Student: The target is the sulfur carrier subunit of molybdopterin synthase from Ovalentaria. Its site combines an aromatic helix, a helix bearing charged residues, and nearby loops.

Target sequence: MCGSLGVRGAAPDERSVWWFFMTAQVLVLYFAKSAELTGRKEEELPDVPTPISSGDLWRLLLRRHPRLSALQHHVVLAVRQQYVAVGDQVVTLADGDEVAVVPPLSGG

Starting nanobody: QLQLVESGGGLVQAGGSLRLSCTASGSTIRTGWFRQGPGKEREFVAYILTYSGSTYYADSVKGRFTISRDNAKNTLYLQMNSLKSEDTAVYYCAAITLEDPGRPVWGKGTRVTVSS

Predicted structure:
Amino acid sequence: MCGSLGVRGAAPDERSVWWFFMTAQVLVLYFAKSAELTGRKEEELPDVPTPISSGDLWRLLLRRHPRLSALQHHVVLAVRQQYVAVGDQVVTLADGDEVAVVPPLSGG
Amino acid sequence: QLQLVESGGGLVQAGGSLRLSCTASGSTIRTGWFRQGPGKEREFVAYILTYSGSTYYADSVKGRFTISRDNAKNTLYLQMNSLKSEDTAVYYCAAITLEDPGRPVWGKGTRVTVSS
Repeated sequence: MCGSLGVRGAAPDERSVWWFFMTAQVLVLYFAKSAELTGRKEEELPDVPTPISSGDLWRLLLRRHPRLSALQHHVVLAVRQQYVAVGDQVVTLADGDEVAVVPPLSGG
Repeated sequence: QLQLVESGGGLVQAGGSLRLSCTASGSTIRTGWFRQGPGKEREFVAYILTYSGSTYYADSVKGRFTISRDNAKNTLYLQMNSLKSEDTAVYYCAAITLEDPGRPVWGKGTRVTVSS
């Protein structure tokens, strides 16, 4: 692990230290226009920080697939099959969780 | 590629205050402060989520230290008040980046010495 970080009990709250470095492997599902824009129906992301805001989660996807910007402001994410608006909402992810990119029904 | 540059360290009397800064050269998801005192392991101080602004503190600094960001300047701050001799350490800025979120980036550190 980068930096022998006081991760072991050196910090006053071990779980706080763990959260800074915590990641999860997630399966991203791309529906409709998002599948077209990314060229894929699904993708494993190995190191998604958790906890993470839905806005930052969207920024990670945009970084990997810049063409998704065509859906900016029109897309909703679904985390473990629950809709999450892109914004300030913070989600906690675990390995194997599914994150769906759900474009608008009208085609945007 | 992302670079973190800390500043603001120095010598200060117990009970005094000091403000640390850390400027990042690229986009971050979260940033935070760690410290390593003489002969000790590096320990967590505080972090802040870049997008939401949510903050988290180690118990030993809660109420005395405040973490904040100026997102326009891509700069992280640590306001340290009511300093104690046990706060003496090299303070390191750390970041989780959009580019490679599995590989944290560290600054080179800035030294804070609190004299009694």

How should I read the variants?

Tutor: All structures and outcomes here are computed predictions, untested by experiment. Numbering is sequential along each chain, with no antibody scheme. Each variant is compared with the working design, the best so far.

Student: Binder Y47 rests against target F20. What does Y47F do?

Tutor: It ranks better and becomes the working design. F47 touches target W19 as well as F20, while binder L49 reaches target I52 and binder R30 gains a hydrogen bond to the target's T50 backbone. Removing the hydroxyl probably suits these aromatic neighbours.

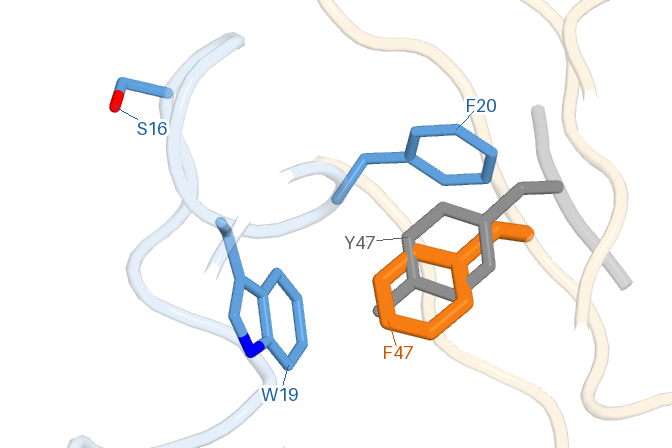
Y47F beside target S16, W19 and F20, with the old side chain gray, the new one orange and target residues blue. Here and below, any dashes link polar atoms that lie close in one sampled model; some don't hold up in repeat predictions, and the text doesn't count them.

Student: Binder A95 grazes target F20, and binder P101 lies against target P49. What about A95S+P101A?

Tutor: The modelled interface deteriorates. S95 still grazes F20, but A101 leaves P49 and only brushes target D47. Losing proline's packing and rigidity may matter, though neither substitution is isolated.

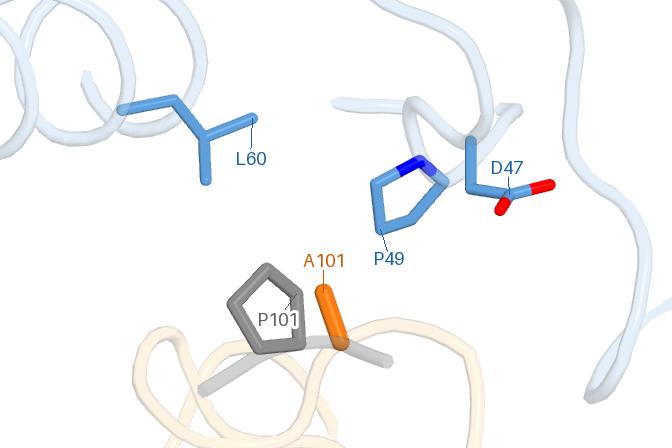
P101A with target D47, P49 and L60.

Student: Binder E99 leans on target R63. How does E99H fare?

Tutor: It ranks about level, so E99 stays. Histidine keeps that contact and hydrogen-bonds to R63 through both backbone and side chain, with no evident benefit.

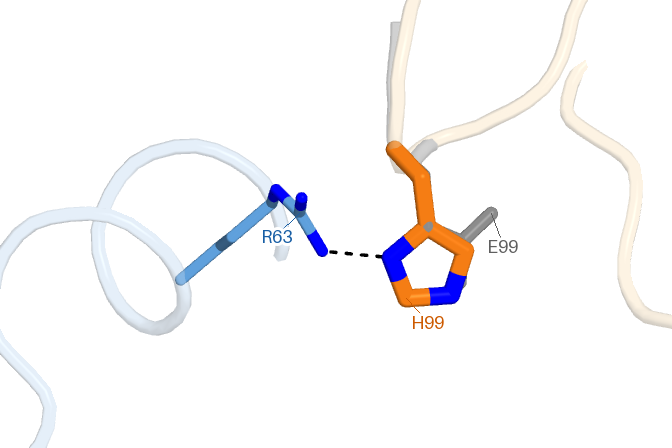
E99H beside target R63.

Student: Binder L49 sits against target I52 and V90. What happens with L49Y?

Tutor: It scores far below the working design. Tyrosine exchanges that packing for a hydrogen bond to the target's P51 backbone, and binder I29 loses target I52. The ring may fit poorly where leucine sits.

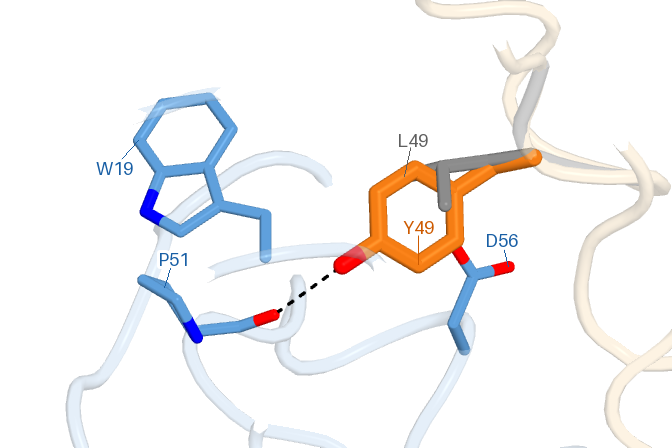
L49Y with target W19, P51 and D56, the old binder laid onto the new pose.

Student: And L49A, shrinking the same leucine beside target I52 and V90?

Tutor: That is predicted to bind far worse. Alanine makes no lasting target contact, presumably because it is too short to reach the hydrophobic patch.

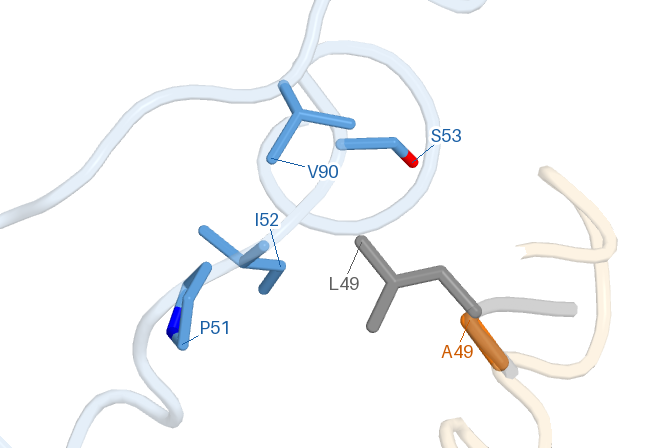
L49A with target P51, I52, S53 and V90.

Student: Binder I29 touches target I52, D56 and L60. What does I29R give?

Tutor: It ranks far worse. The binder cannot be placed reliably, so there are no new contacts to interpret. A long, charged side chain plausibly suits this largely hydrophobic spot poorly, despite the nearby aspartate.

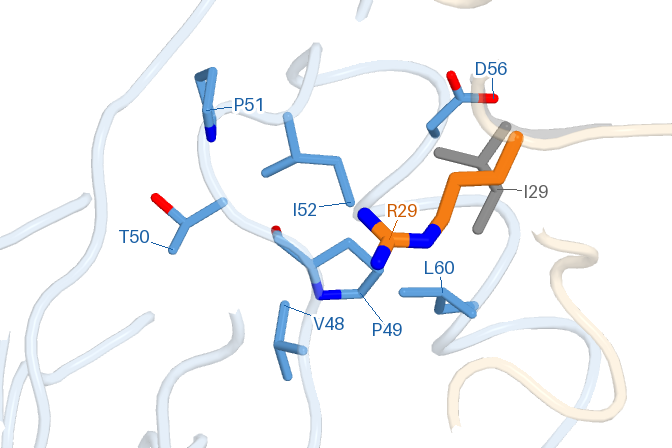
I29R laid onto the earlier design's pose, near target P49, I52, D56 and L60.

Student: I29N+R30T changes that isoleucine along with binder R30, which lies against target F20 and P51 and hydrogen-bonds to their backbones and that of T50. What follows?

Tutor: The pair scores far below the working design, again without a dependable binding geometry. Lost hydrophobic packing, lost hydrogen bonds or both could be responsible.

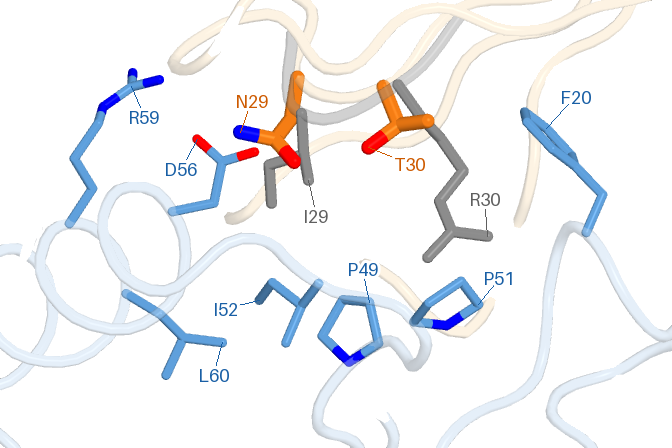
I29N+R30T with target F20, P51, I52, D56 and L60.

Student: Binder P104 contacts target F21. How about P104Y?

Tutor: The ranking is essentially unchanged, and P104 stays. Tyrosine also meets F21, so either ring seems adequate. Binder R30 loses its bond to target T50, suggesting that this particular bond is dispensable.

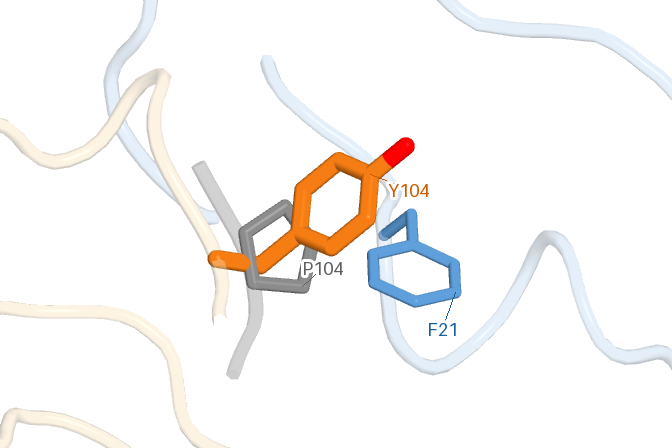
P104Y beside target F21.

Student: Binder L98 touches target R59, L60 and R63, and binder E99 also meets R63. What does L98D+E99Q do?

Tutor: Predicted binding is about the same, so neither is kept. D98 forms salt bridges with both arginines but leaves L60, while Q99 hardly reaches R63. Charge pairing may simply offset the lost packing.

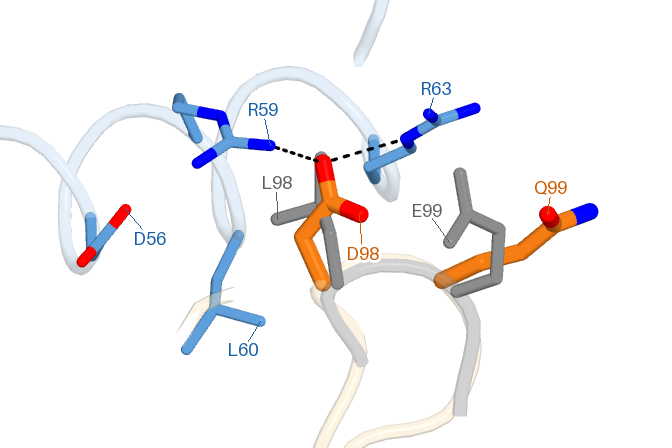
L98D+E99Q with target D56, R59, L60 and R63.

Student: Binder F47 covers target W19 and F20, and binder Y56 also touches W19. What about F47M+Y56I?

Tutor: It scores level and is not carried forward. Both new side chains keep those contacts, and I56 adds target R15, which also hydrogen-bonds to the binder's Y57 backbone. However, binder K62 approaches that like-charged arginine and binder L49 loses target I52, so gains and losses may cancel.

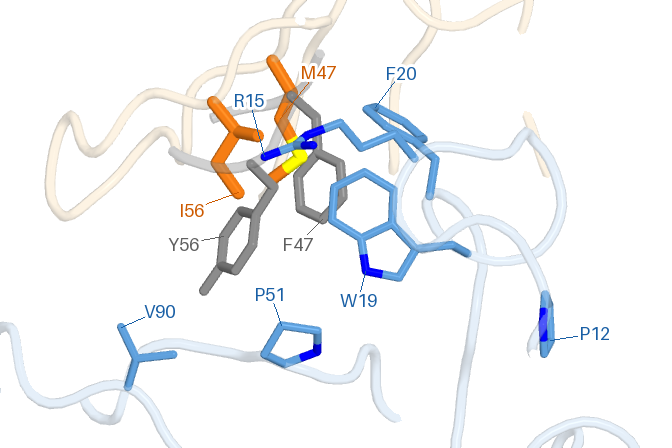
F47M+Y56I with target R15, W19, F20 and P51.

Student: Binder L49 still rests on target I52 and V90. How does L49F compare?

Tutor: The modelled interface deteriorates sharply. Phenylalanine keeps both contacts and adds target P51, but binder I29 loses target I52 and L60. The bulkier ring may disturb neighbouring packing.

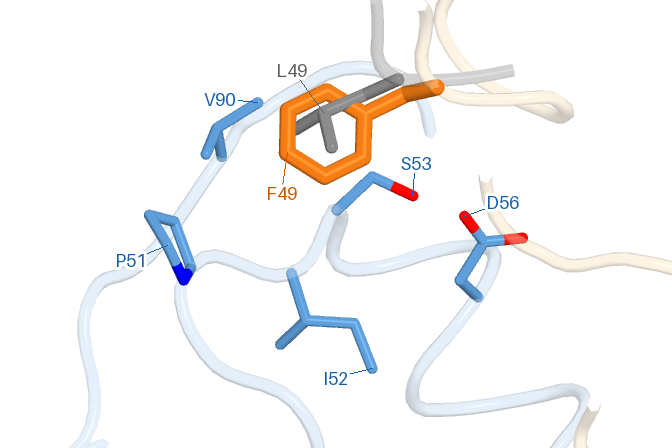
L49F with target P51, I52, S53, D56 and V90.

Student: Binder Y51 lies across target S53, G55, D56 and G87. What does Y51S change?

Tutor: It ranks about the same and is not kept. Serine hydrogen-bonds to S53 and D56, perhaps compensating for the ring's broader contact.

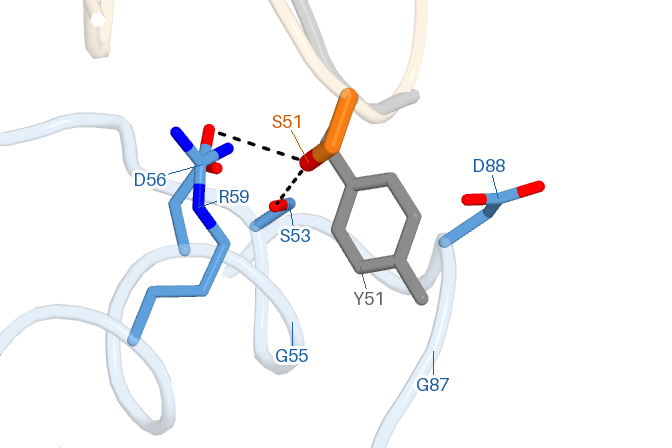
Y51S with target S53, G55, D56 and G87.

Student: What if L49Q replaces the binder leucine facing target I52 and V90?

Tutor: It is predicted to diminish binding, though less severely than the other substitutions there. Glutamine hydrogen-bonds to the target's P51 backbone but gives up leucine's packing. Together, these variants suggest that both moderate size and hydrophobicity matter.

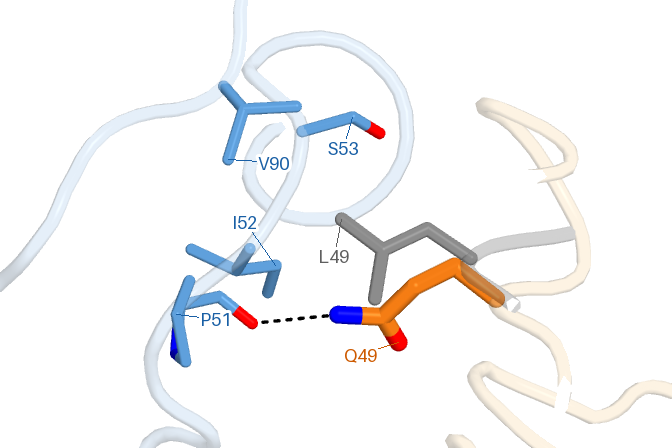
L49Q with target P51, I52, S53 and V90.

Student: Binder I96 nestles against target F20 and P49. How does I96W do?

Tutor: It ranks far worse. Tryptophan meets target M22 instead, and binder F34 and W106 both lose target F21. The large indole probably shifts the binder on the aromatic helix.

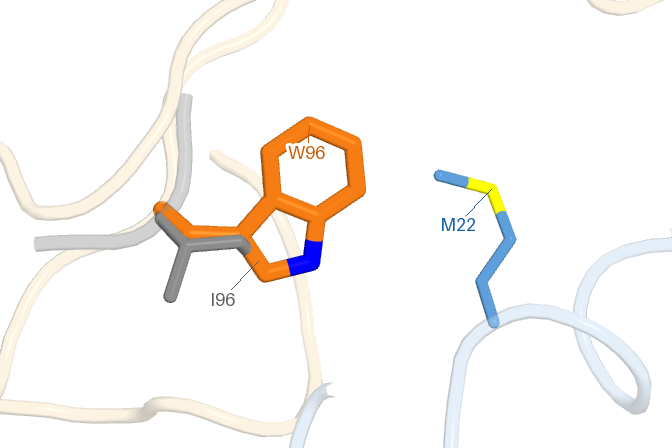
I96W with target M22, the old binder laid onto the new pose.

Student: Binder T31 skims target F20, while binder Y51 spans target S53, G55, D56 and G87. What about T31M+Y51R?

Tutor: This scores above the working design, and both substitutions carry forward. M31 still only skims F20. R51 keeps S53 and G55 and forms a salt bridge with D56, despite nearing positively charged target R59. That bridge may help, but neither substitution can be credited alone. Meanwhile, binder I29 loses target I52 and L60, so that loss alone cannot explain the L49F result.

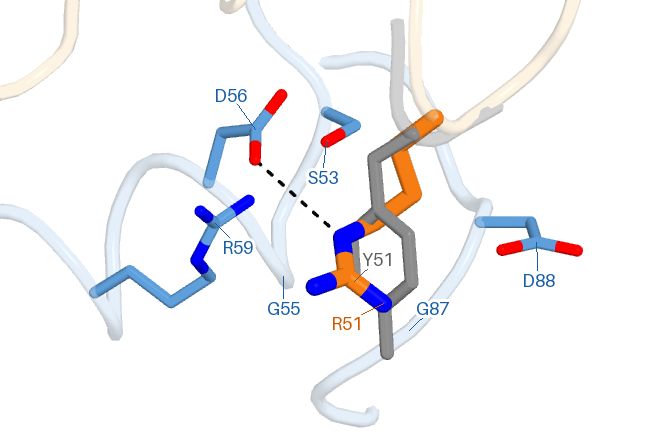
Y51R with target S53, G55, D56, R59 and D88.

Student: Binder R30 now touches target F20 and hydrogen-bonds to the backbones of target F20 and P51. What does R30M do?

Tutor: It is predicted to bind far worse. Methionine touches target P49, but its side chain cannot donate those hydrogen bonds. Arginine probably anchors the binder to the helix and loop together.

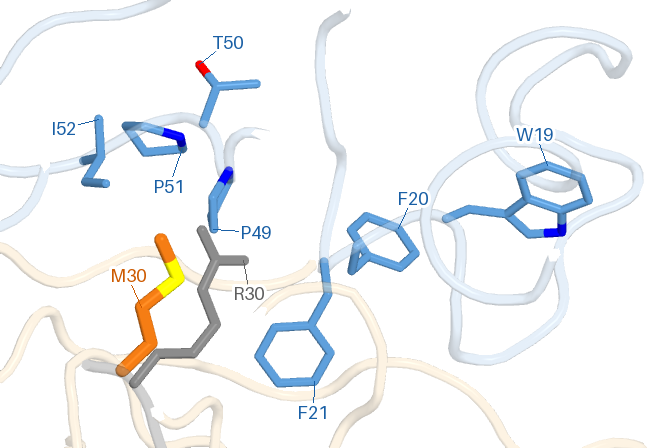
R30M with target W19, F20, P49 and P51.

Student: Binder G102 has no persistent target contact. What happens with G102P?

Tutor: The modelled interface improves, and the substitution is kept. Proline settles against target P49 and L60, and binder I29 regains target I52 and L60. Binder R51 switches its salt bridge from target D56 to D88. Added hydrophobic contact and a stiffer loop are plausible reasons.

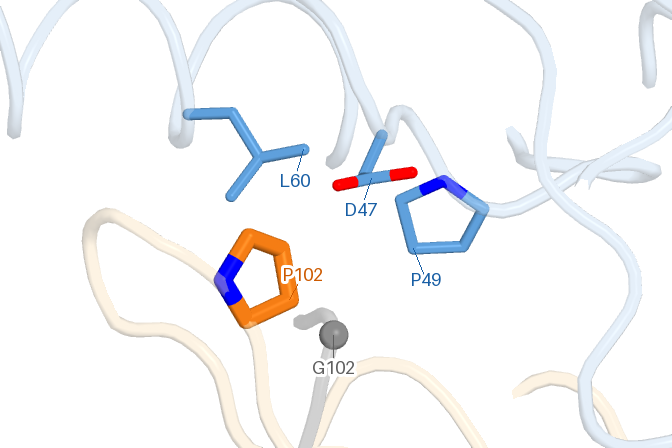
G102P with target D47, P49 and L60, the old binder laid onto the new pose.

Student: Which design is best overall?

Tutor: The one carrying T31M+Y47F+Y51R+G102P. It ranks far better than the start, and its interface is predicted with confidence.

Final nanobody: QLQLVESGGGLVQAGGSLRLSCTASGSTIRMGWFRQGPGKEREFVAFILTRSGSTYYADSVKGRFTISRDNAKNTLYLQMNSLKSEDTAVYYCAAITLEDPPRPVWGKGTRVTVSS

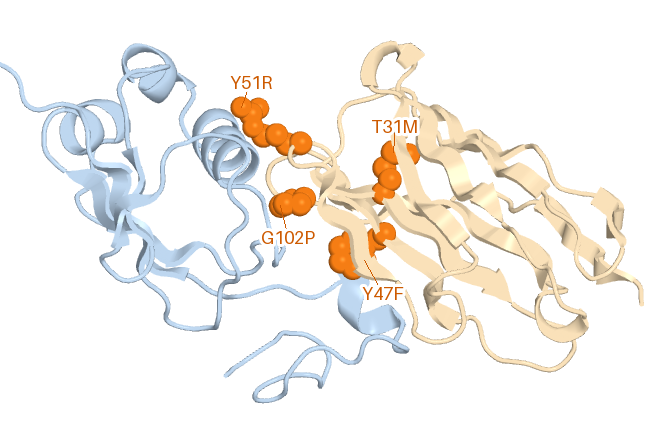
The final complex, with the target pale blue, the binder pale orange and side chains that differ from the start as orange spheres.

Student: What does this target want from a binder?

Tutor: The predictions favor binder R30 bonding to the target backbone, surrounded by medium-sized aliphatic side chains: I29 against target I52 and L60, L49 against target I52 and V90, and I96 against target F20 and F21. They prefer phenylalanine to tyrosine at binder position 47, beside target W19 and F20, and proline to glycine at 102, beside target P49 and L60. Binder R51, facing the target's aspartates, is favored together with M31.

Binder positions 98, 99 and 104 look more tolerant, and extra polar contacts at the first two bring no clear gain. The predictions argue against removing binder R30, placing arginine at 29, putting aromatic bulk at 49 or 96, or making 49 tiny or polar.